# Tuning a minibinder against a DUF3800 domain-containing protein

The target is a DUF3800 domain-containing protein from Cellulomonas rhizosphaerae.

Target sequence: MVTRLEMPGWRGGRDLMTSHVFLDESKGRDYLLVAASVLSRDVAALRRAMRSHLRSGQRSIHFAKESDITRAAVIATITRSQVAATVYRAPILRDELGAREVCVRAAARDARRADARLMVFDQDDSLLVHDRRWLFQELGPAGVRYEHQHRHGDPLLWIPDAVAWAWRRGGRWRLAVAGTVVREVDTARS

Starting minibinder: MKKYEIEKEYLKEFDKLSAEHQKKQLEIQDSGSPGSEEEFQKLYAEKFEKTDELHEKYKKALKKQ

Folding the sequences together gives this model.
Amino acid sequence: MVTRLEMPGWRGGRDLMTSHVFLDESKGRDYLLVAASVLSRDVAALRRAMRSHLRSGQRSIHFAKESDITRAAVIATITRSQVAATVYRAPILRDELGAREVCVRAAARDARRADARLMVFDQDDSLLVHDRRWLFQELGPAGVRYEHQHRHGDPLLWIPDAVAWAWRRGGRWRLAVAGTVVREVDTARS
Amino acid sequence: MKKYEIEKEYLKEFDKLSAEHQKKQLEIQDSGSPGSEEEFQKLYAEKFEKTDELHEKYKKALKKQ
Repeated sequence: MVTRLEMPGWRGGRDLMTSHVFLDESKGRDYLLVAASVLSRDVAALRRAMRSHLRSGQRSIHFAKESDITRAAVIATITRSQVAATVYRAPILRDELGAREVCVRAAARDARRADARLMVFDQDDSLLVHDRRWLFQELGPAGVRYEHQHRHGDPLLWIPDAVAWAWRRGGRWRLAVAGTVVREVDTARS
Repeated sequence: MKKYEIEKEYLKEFDKLSAEHQKKQLEIQDSGSPGSEEEFQKLYAEKFEKTDELHEKYKKALKKQ
């Protein structure tokens, strides 16, 4: 019951209400960056739930390569959780790097505003130097912590991948994640 | 030491910790042992502790500038 009590995640309830943000891109006619926010208290249980979808010998889930049966099961796990996703969208005018920059900077500013505990990006070695420069400029040395991890380094990185795929695919897949995607940001209209 | 050089040192040490973490993550995952969930929770707690310590060293190094 909320009366005059601090709202969850809004005013910096650190260990109980803080979030970890997991980010992945999706390329198409426009550029998408999906930021999936997971409450710090939920990360361990959600990691376990995501790992339960691995087949024998599989190291990670990449949604574009999965069967529809696995996709549906993974989405059900995500939608049962308290994950909240934001989709940042940018037009690809000259190159994808410029579109990514706009989305990463927007996500960093939002994470700073929300007092997120940690941002975790799906690592692309060709983008790493660029990401780090943009994040340093937006967050500074004392700001929100950020890191890059390969997909097999943290199962929570499979969440923004799944959401991005479903959102872009449309139809029943987009409808399935509609409750999880709480905001879409059109970076061209800011 | 300049802010950029301090950050570069921090990121180099972070990359080393991240690589060690990812290797251990796969080892636990591949083992399939009955105690895997406890091992995962310990792994992530250790990563967080080590990266937090590293980040605090980075902040202290910047204050000496």

All structures and changes in binding described here are predictions, not measurements.

## Round 1: E7N and Y58F

Binder Glu7, in helix 1, packs against target Phe136, which Tyr58, in helix 2, only grazes. The variant is more likely to bind, by the model, and becomes the running best. Asn7 and Phe58 both rest against Phe136. Shedding a charge and a hydroxyl may suit this aromatic patch, though neither mutation is tested alone.

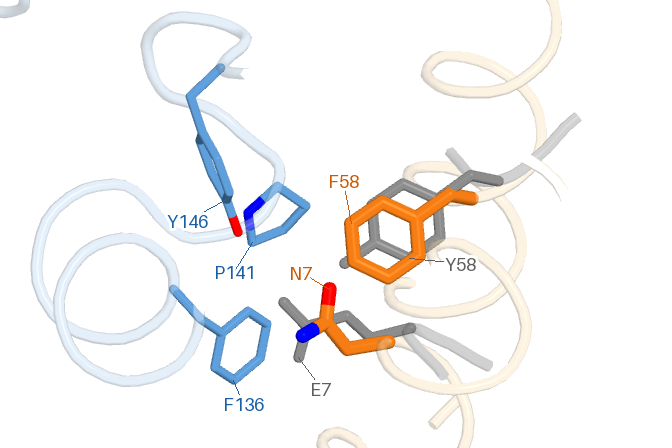
E7N and Y58F near target Phe136, Pro141 and Tyr146, with old side chains gray, new ones orange and target residues blue. Each close-up shows one of several predicted models, with close polar atoms joined by dashes; the text goes by what most predictions agree on, which may be fewer bonds.

## Round 2: L11R, Q22N, D30M and Y44L

Binder Leu11 lies against target Arg132, Gln22 hydrogen-bonds to target His150's backbone, and Asp30 pairs with target Arg59. Binder Tyr44 contacts target Arg47 and hydrogen-bonds to Gly153's backbone. Predicted affinity is far lower, and no reliable complex emerges. Arg11 could repel target Arg132, and Leu44 lacks tyrosine's hydroxyl.

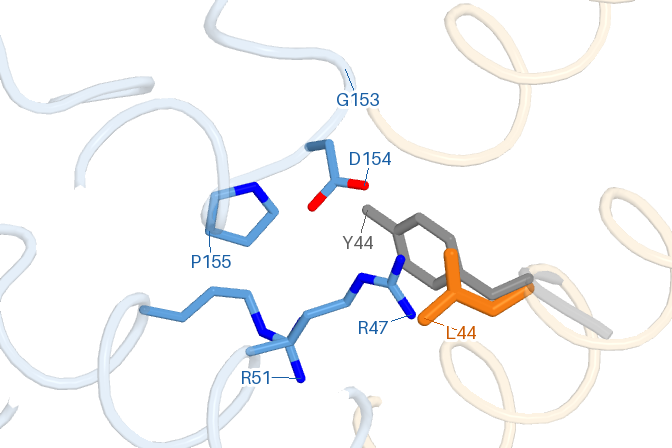
Y44L, overlaid on the earlier pose, near target Arg47, Arg51 and Gly153.

## Round 3: E37Q and F40W

In helix 2, binder Glu37 touches target Arg48 and forms a salt bridge with Arg51, against which binder Phe40 also packs. The variant underperforms badly in silico, and its placement is uncertain. Lost charge, added bulk or both may disturb the fit around target Arg51.

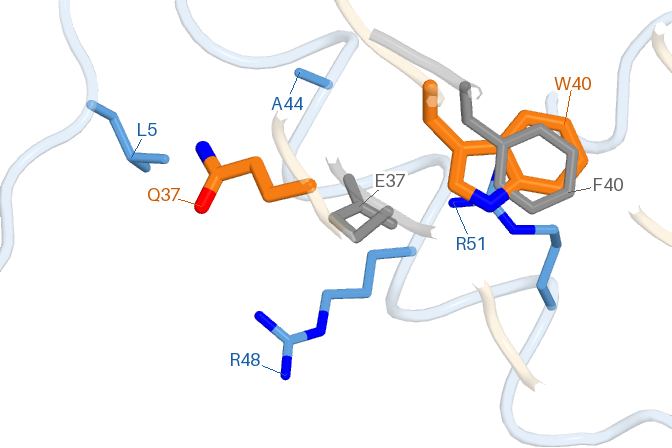
E37Q and F40W, overlaid on the earlier pose, near target Arg48 and Arg51.

## Round 4: N7D, L11A, L26M and K47E

Binder Asn7 contacts target Phe136, Leu11 meets target Arg132, and Leu26 meets target Arg59 and His152. Binder Lys47 pairs with target Glu147. By the model, this variant is much less likely to bind, with no dependable pose. Glu47 would face a like charge, while Ala11 offers less packing surface.

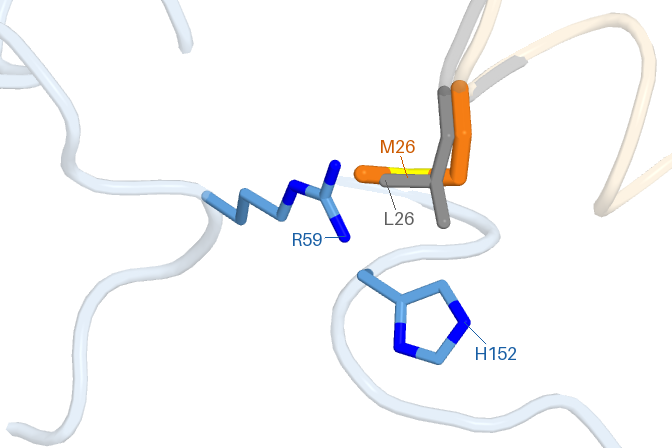
L26M, overlaid on the earlier pose, near target Arg59 and His152.

## Round 5: Q25S and H55E

Binder Gln25 rests on target Gly153, and binder His55 on target Arg145. Predicted affinity falls sharply, and the model cannot place the binder with confidence. Serine may be too short, and a glutamate near arginine, though attractive on paper, may not replace a ring's packing.

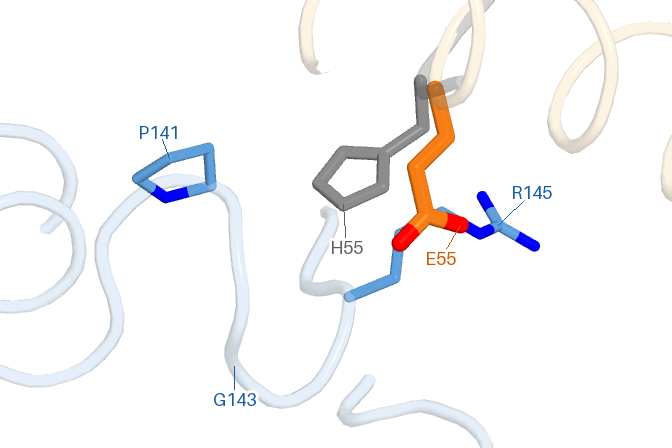
H55E, overlaid on the earlier pose, near target Pro141, Gly143 and Arg145.

## Round 6: E37Q and L62K

Binder Glu37 bridges to target Arg51, while Leu62, near the end of helix 2, lies against target Phe136. The pair heavily underperforms in silico, leaving no trustworthy pose. Removing an acid and adding a base may both be poor matches for this arginine-rich surface.

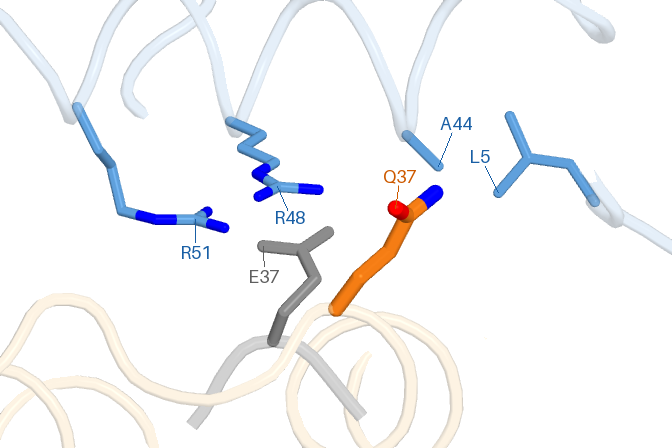
E37Q, overlaid on the earlier pose, near target Arg48 and Arg51.

## Round 7: F14Y

Binder Phe14, in helix 1, packs against Glu147 on a target strand. Predicted affinity is higher, making this the running best. Tyr14 keeps that packing and adds a hydrogen bond to target His148's backbone, so the hydroxyl probably suits this polar strand. The gain comes although binder His21 and Tyr44 lose their bonds to target Gly153, and binder Lys47 loses its salt bridge.

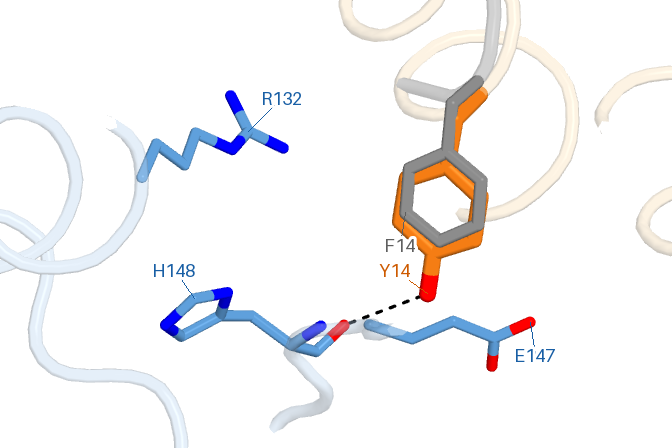
F14Y near target Arg132, Glu147 and His148.

## Round 8: D15N and T51H

Binder Asp15 pairs with target Arg132, and binder Thr51 hydrogen-bonds to target Arg145 and Glu147. This variant is far less likely to bind, by the model. The binder shifts, both new residues only brush the target, and binder Asn7 leaves target Phe136. Asparagine cannot form the salt bridge, and histidine may be too large for threonine's place.

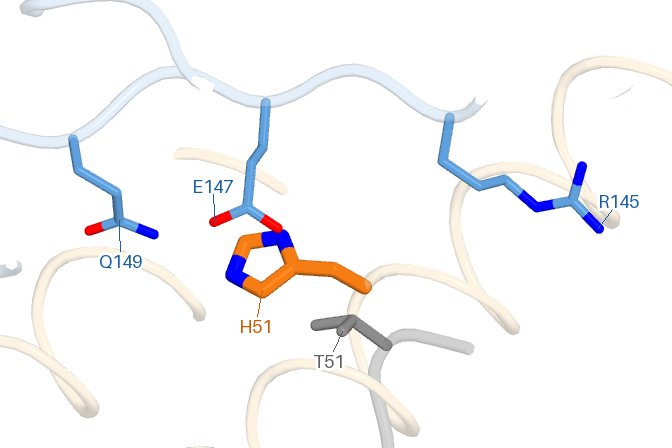
T51H near target Arg145, Glu147 and Gln149.

## Round 9: L11H, S18T, K59R and K60A

Binder Leu11 packs against target Arg132, and Ser18 skims target His148 and Gln149. Binder Lys59 touches target Gly143, while Lys60 has no lasting partner. The variant outperforms the running best in silico and replaces it.

Binder His11 hydrogen-bonds to target Arg132 and packs against it and Tyr146. Binder Arg59 hydrogen-bonds to the backbone of target Pro141 and Ala142, while Thr18 and Ala60 make little or no contact. Binder Tyr14 trades its bond to target His148 for one to Arg145. His11 and Arg59 are plausible contributors, but neither is isolated.

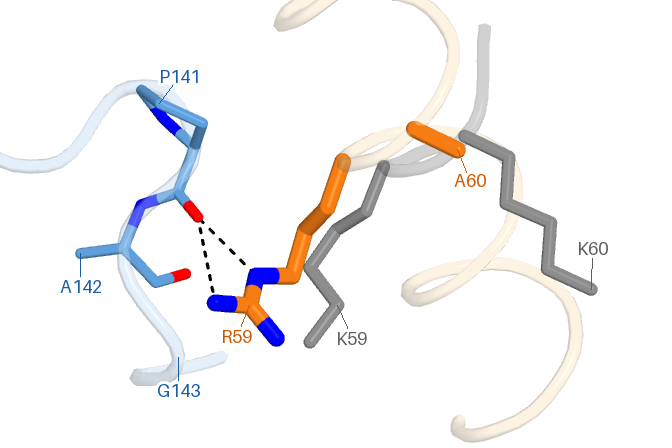
K59R and K60A near target Pro141, Ala142 and Gly143.

## Round 10: D15N and K47W

In the running best, binder Asp15 and Lys47 form salt bridges with target Arg132 and Glu147, respectively. Predicted affinity is lower. In a shifted pose, Asn15 merely packs against target Arg132, and Trp47 covers target Leu118, Arg145 and Glu147. Binder His11 also loses its bond to Arg132. Extra packing apparently cannot repay the lost polar contacts.

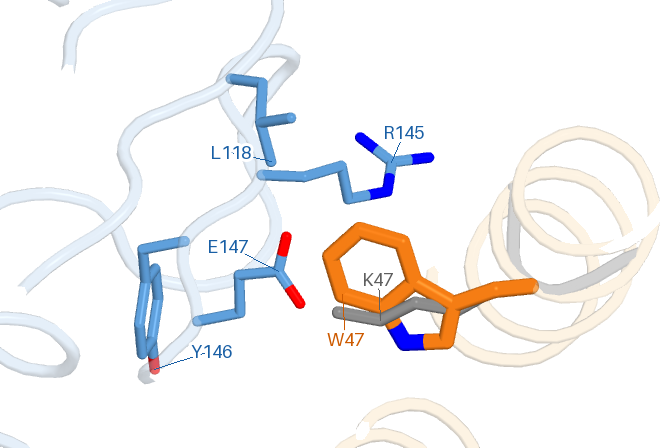
K47W near target Leu118, Arg145 and Glu147, with the old binder overlaid on the new pose.

## Round 11: Y10F, H11F, Q22L and F48Y

Binder Tyr10 and Gln22 touch the target only lightly, His11 hydrogen-bonds to target Arg132, and Phe48 packs against target His20, Arg117 and Leu118. The variant underperforms in silico.

Phe10 has no stable contact, Phe11 packs without hydrogen bonding, and Leu22 meets target His150 and His152. Tyr48 bonds to target Arg47 but leaves Arg117 and Leu118. Binder Tyr14 and Thr51 lose their bonds to target Arg145, so a thinner polar network may explain the decline.

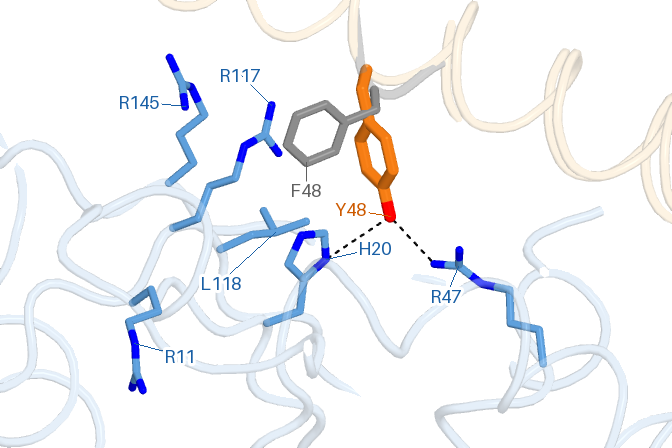
F48Y near target His20, Arg47, Arg117 and Leu118.

## Round 12: D30N

Binder Asp30, late in helix 1, forms a salt bridge with target Arg59. Predicted affinity is essentially unchanged, and the running best stays. Asn30 makes no persistent contact, suggesting that this bridge contributes little, perhaps because water competes for it.

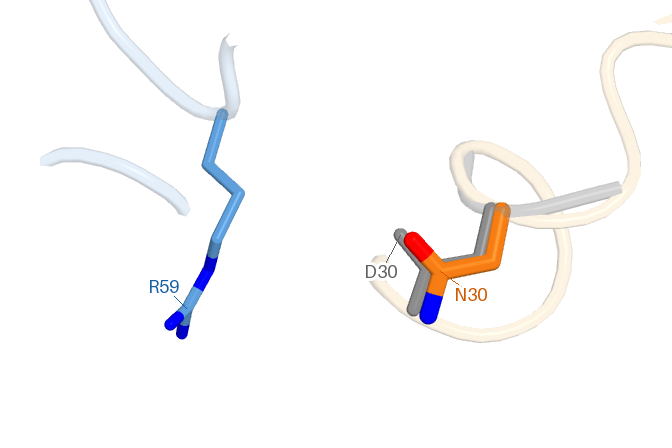
D30N near target Arg59.

## Round 13: D15S, D30H, F40M and K47D

Binder Asp15, Asp30 and Lys47 pair with target Arg132, Arg59 and Glu147, respectively, and binder Phe40 lies against target Arg51. The model rates binding much less likely and finds no convincing pose. Since Asp30's bridge seems dispensable, suspicion falls more on the other mutations, including an acid placed beside target Glu147.

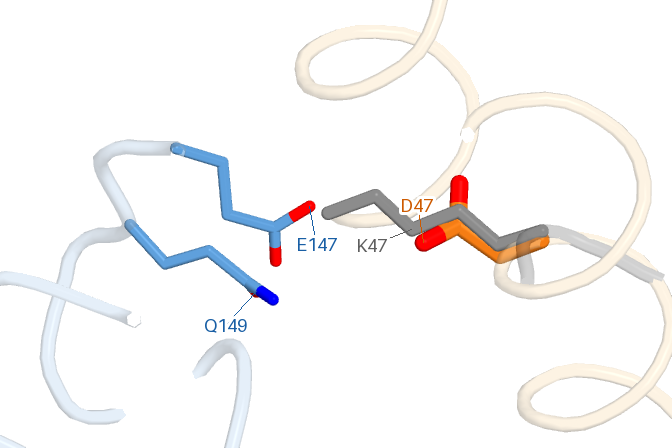
K47D, overlaid on the earlier pose, near target Glu147 and Gln149.

## Round 14: Q41E

Binder Gln41, in helix 2, grazes target Ala44 and Arg48. The variant performs about equally in silico and is not carried forward. Glu41 packs against target Ala44 and pairs with Arg48, while binder His21 loses its bond to target Gly153. These changes may cancel, or the new bridge may be worth little.

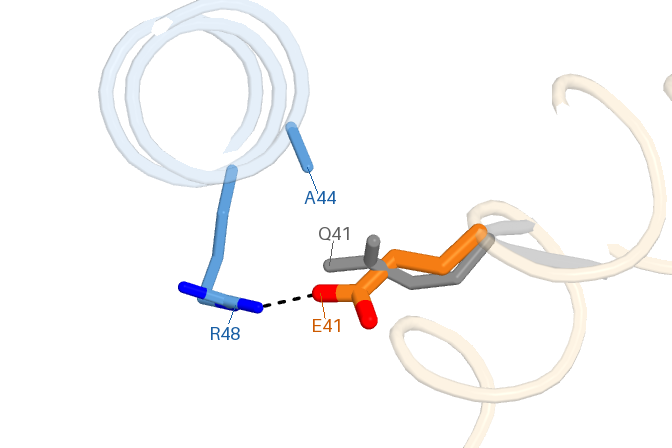
Q41E near target Ala44 and Arg48.

## Round 15: Q22R, L26Q, E37R and F40L

Binder Gln22 brushes the target loop around His150, and Leu26 packs against target Arg59 and His152. Binder Glu37 and Phe40 both engage target Arg51. Predicted affinity is far lower. The binder docks differently, with Leu40 grazing target Trp10 and the other new residues lacking lasting contacts. Repulsion between Arg37 and the target's arginines is one likely cause.

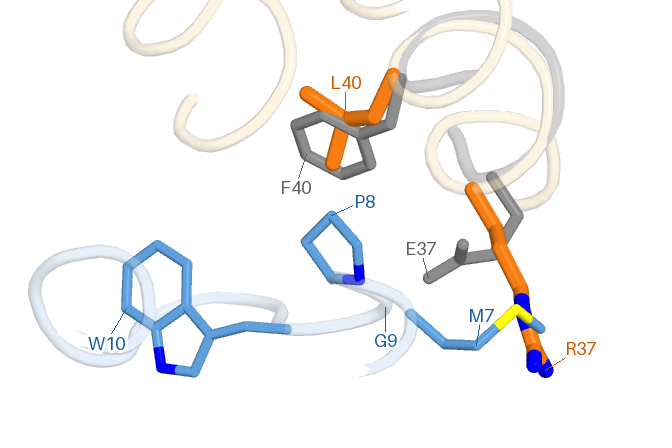
E37R and F40L near target Met7, Pro8, Gly9 and Trp10, with the old binder overlaid on the new pose.

## Round 16: Q22R, Q29M, K47W and H55A

Binder Gln22 makes only glancing contacts, while Gln29 hydrogen-bonds to the backbone of target Gln58 and Arg59. Binder Lys47 pairs with target Glu147, and His55 rests on target Gly143 and Arg145. The variant underperforms by a wide margin in silico.

The pose slips. Arg22 meets target Gln149, Met29 moves to target Arg51, Gly153 and Pro155, Trp47 covers the target strand around Glu147, and Ala55 touches target Pro141. Binder Tyr14 loses its bonds to target Arg145 and Glu147. Again, packing seems a poor substitute for polar anchors.

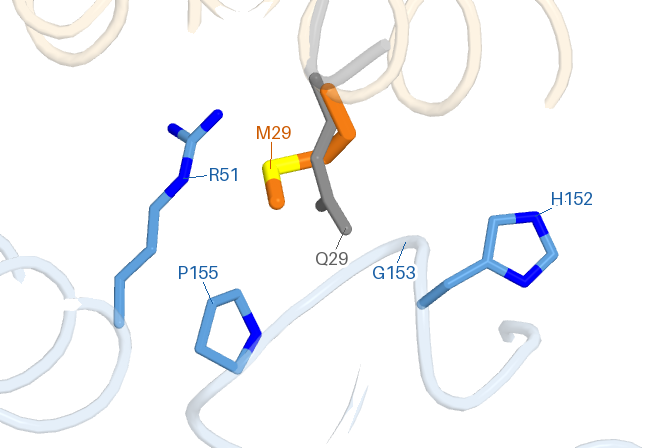
Q29M near target Arg51, Gly153 and Pro155, with the old binder overlaid on the new pose.

## Round 17: Y10I, Y14L, E37Q and E49W

Binder Tyr10 skims the target strand where binder Tyr14 hydrogen-bonds to target Arg145 and Glu147. Binder Glu37 pairs with target Arg51, and Glu49 has no regular partner. By the model, binding becomes far less likely. Ile10 packs against target Phe136, Leu14 against target Tyr146 and Gln37 against target Arg48, while Trp49 stays unengaged. Losing Tyr14's bonds and Glu37's bridge probably contributes.

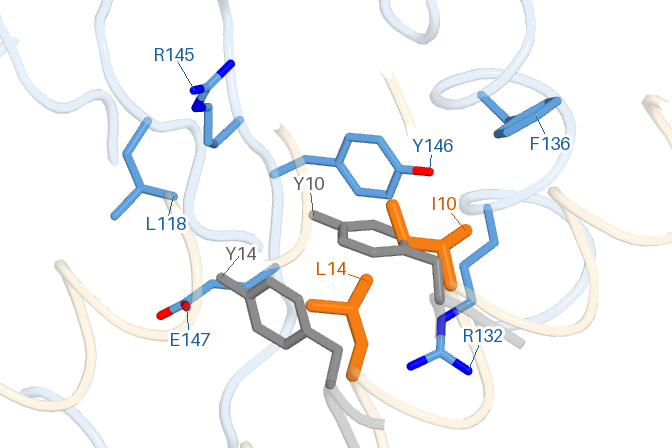
Y14L and Y10I near target Phe136, Arg145, Tyr146 and Glu147.

## The resulting design

The best design overall comes from round 9 and carries E7N, L11H, F14Y, S18T, Y58F, K59R and K60A. Its predicted affinity is far higher than the starting design's, and its interface is modelled with confidence.

Final minibinder: MKKYEINKEYHKEYDKLTAEHQKKQLEIQDSGSPGSEEEFQKLYAEKFEKTDELHEKFRAALKKQ

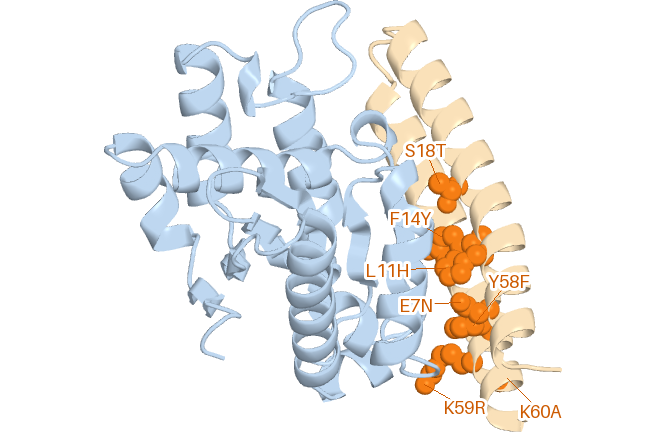
The final complex, with the target pale blue, the binder pale orange and side chains that differ from the start as orange spheres.

## What this target wants from a binder

The predictions favor hydrogen-bonding side chains along the target's Arg145 to Glu147 strand. Tyrosine at binder position 14 has the clearest support, as the only gain from a single mutation, and binder Thr51, Lys47 and His55 meet the same strand. Target Arg132 appears to suit histidine at binder position 11 and aspartate at 15.

Around target Phe136, the favored binder residues are uncharged Asn7 and hydrophobic Phe58 and Leu62, with binder Arg59 bonding to the neighboring loop's backbone. At the other end, target Arg51 seems to want an acid at binder position 37 and a phenyl ring at 40, while binder Gln29 and Tyr44 hold target loop backbones.

The predictions discourage placing like charges together or trading polar anchors for greasy bulk. Every variant that replaces binder Asp15, Glu37, Phe40 or Lys47 fares worse, although none changes these alone. Salt bridges also need judging individually, since removing the one at binder position 30 or adding one at 41 leaves predicted affinity about the same.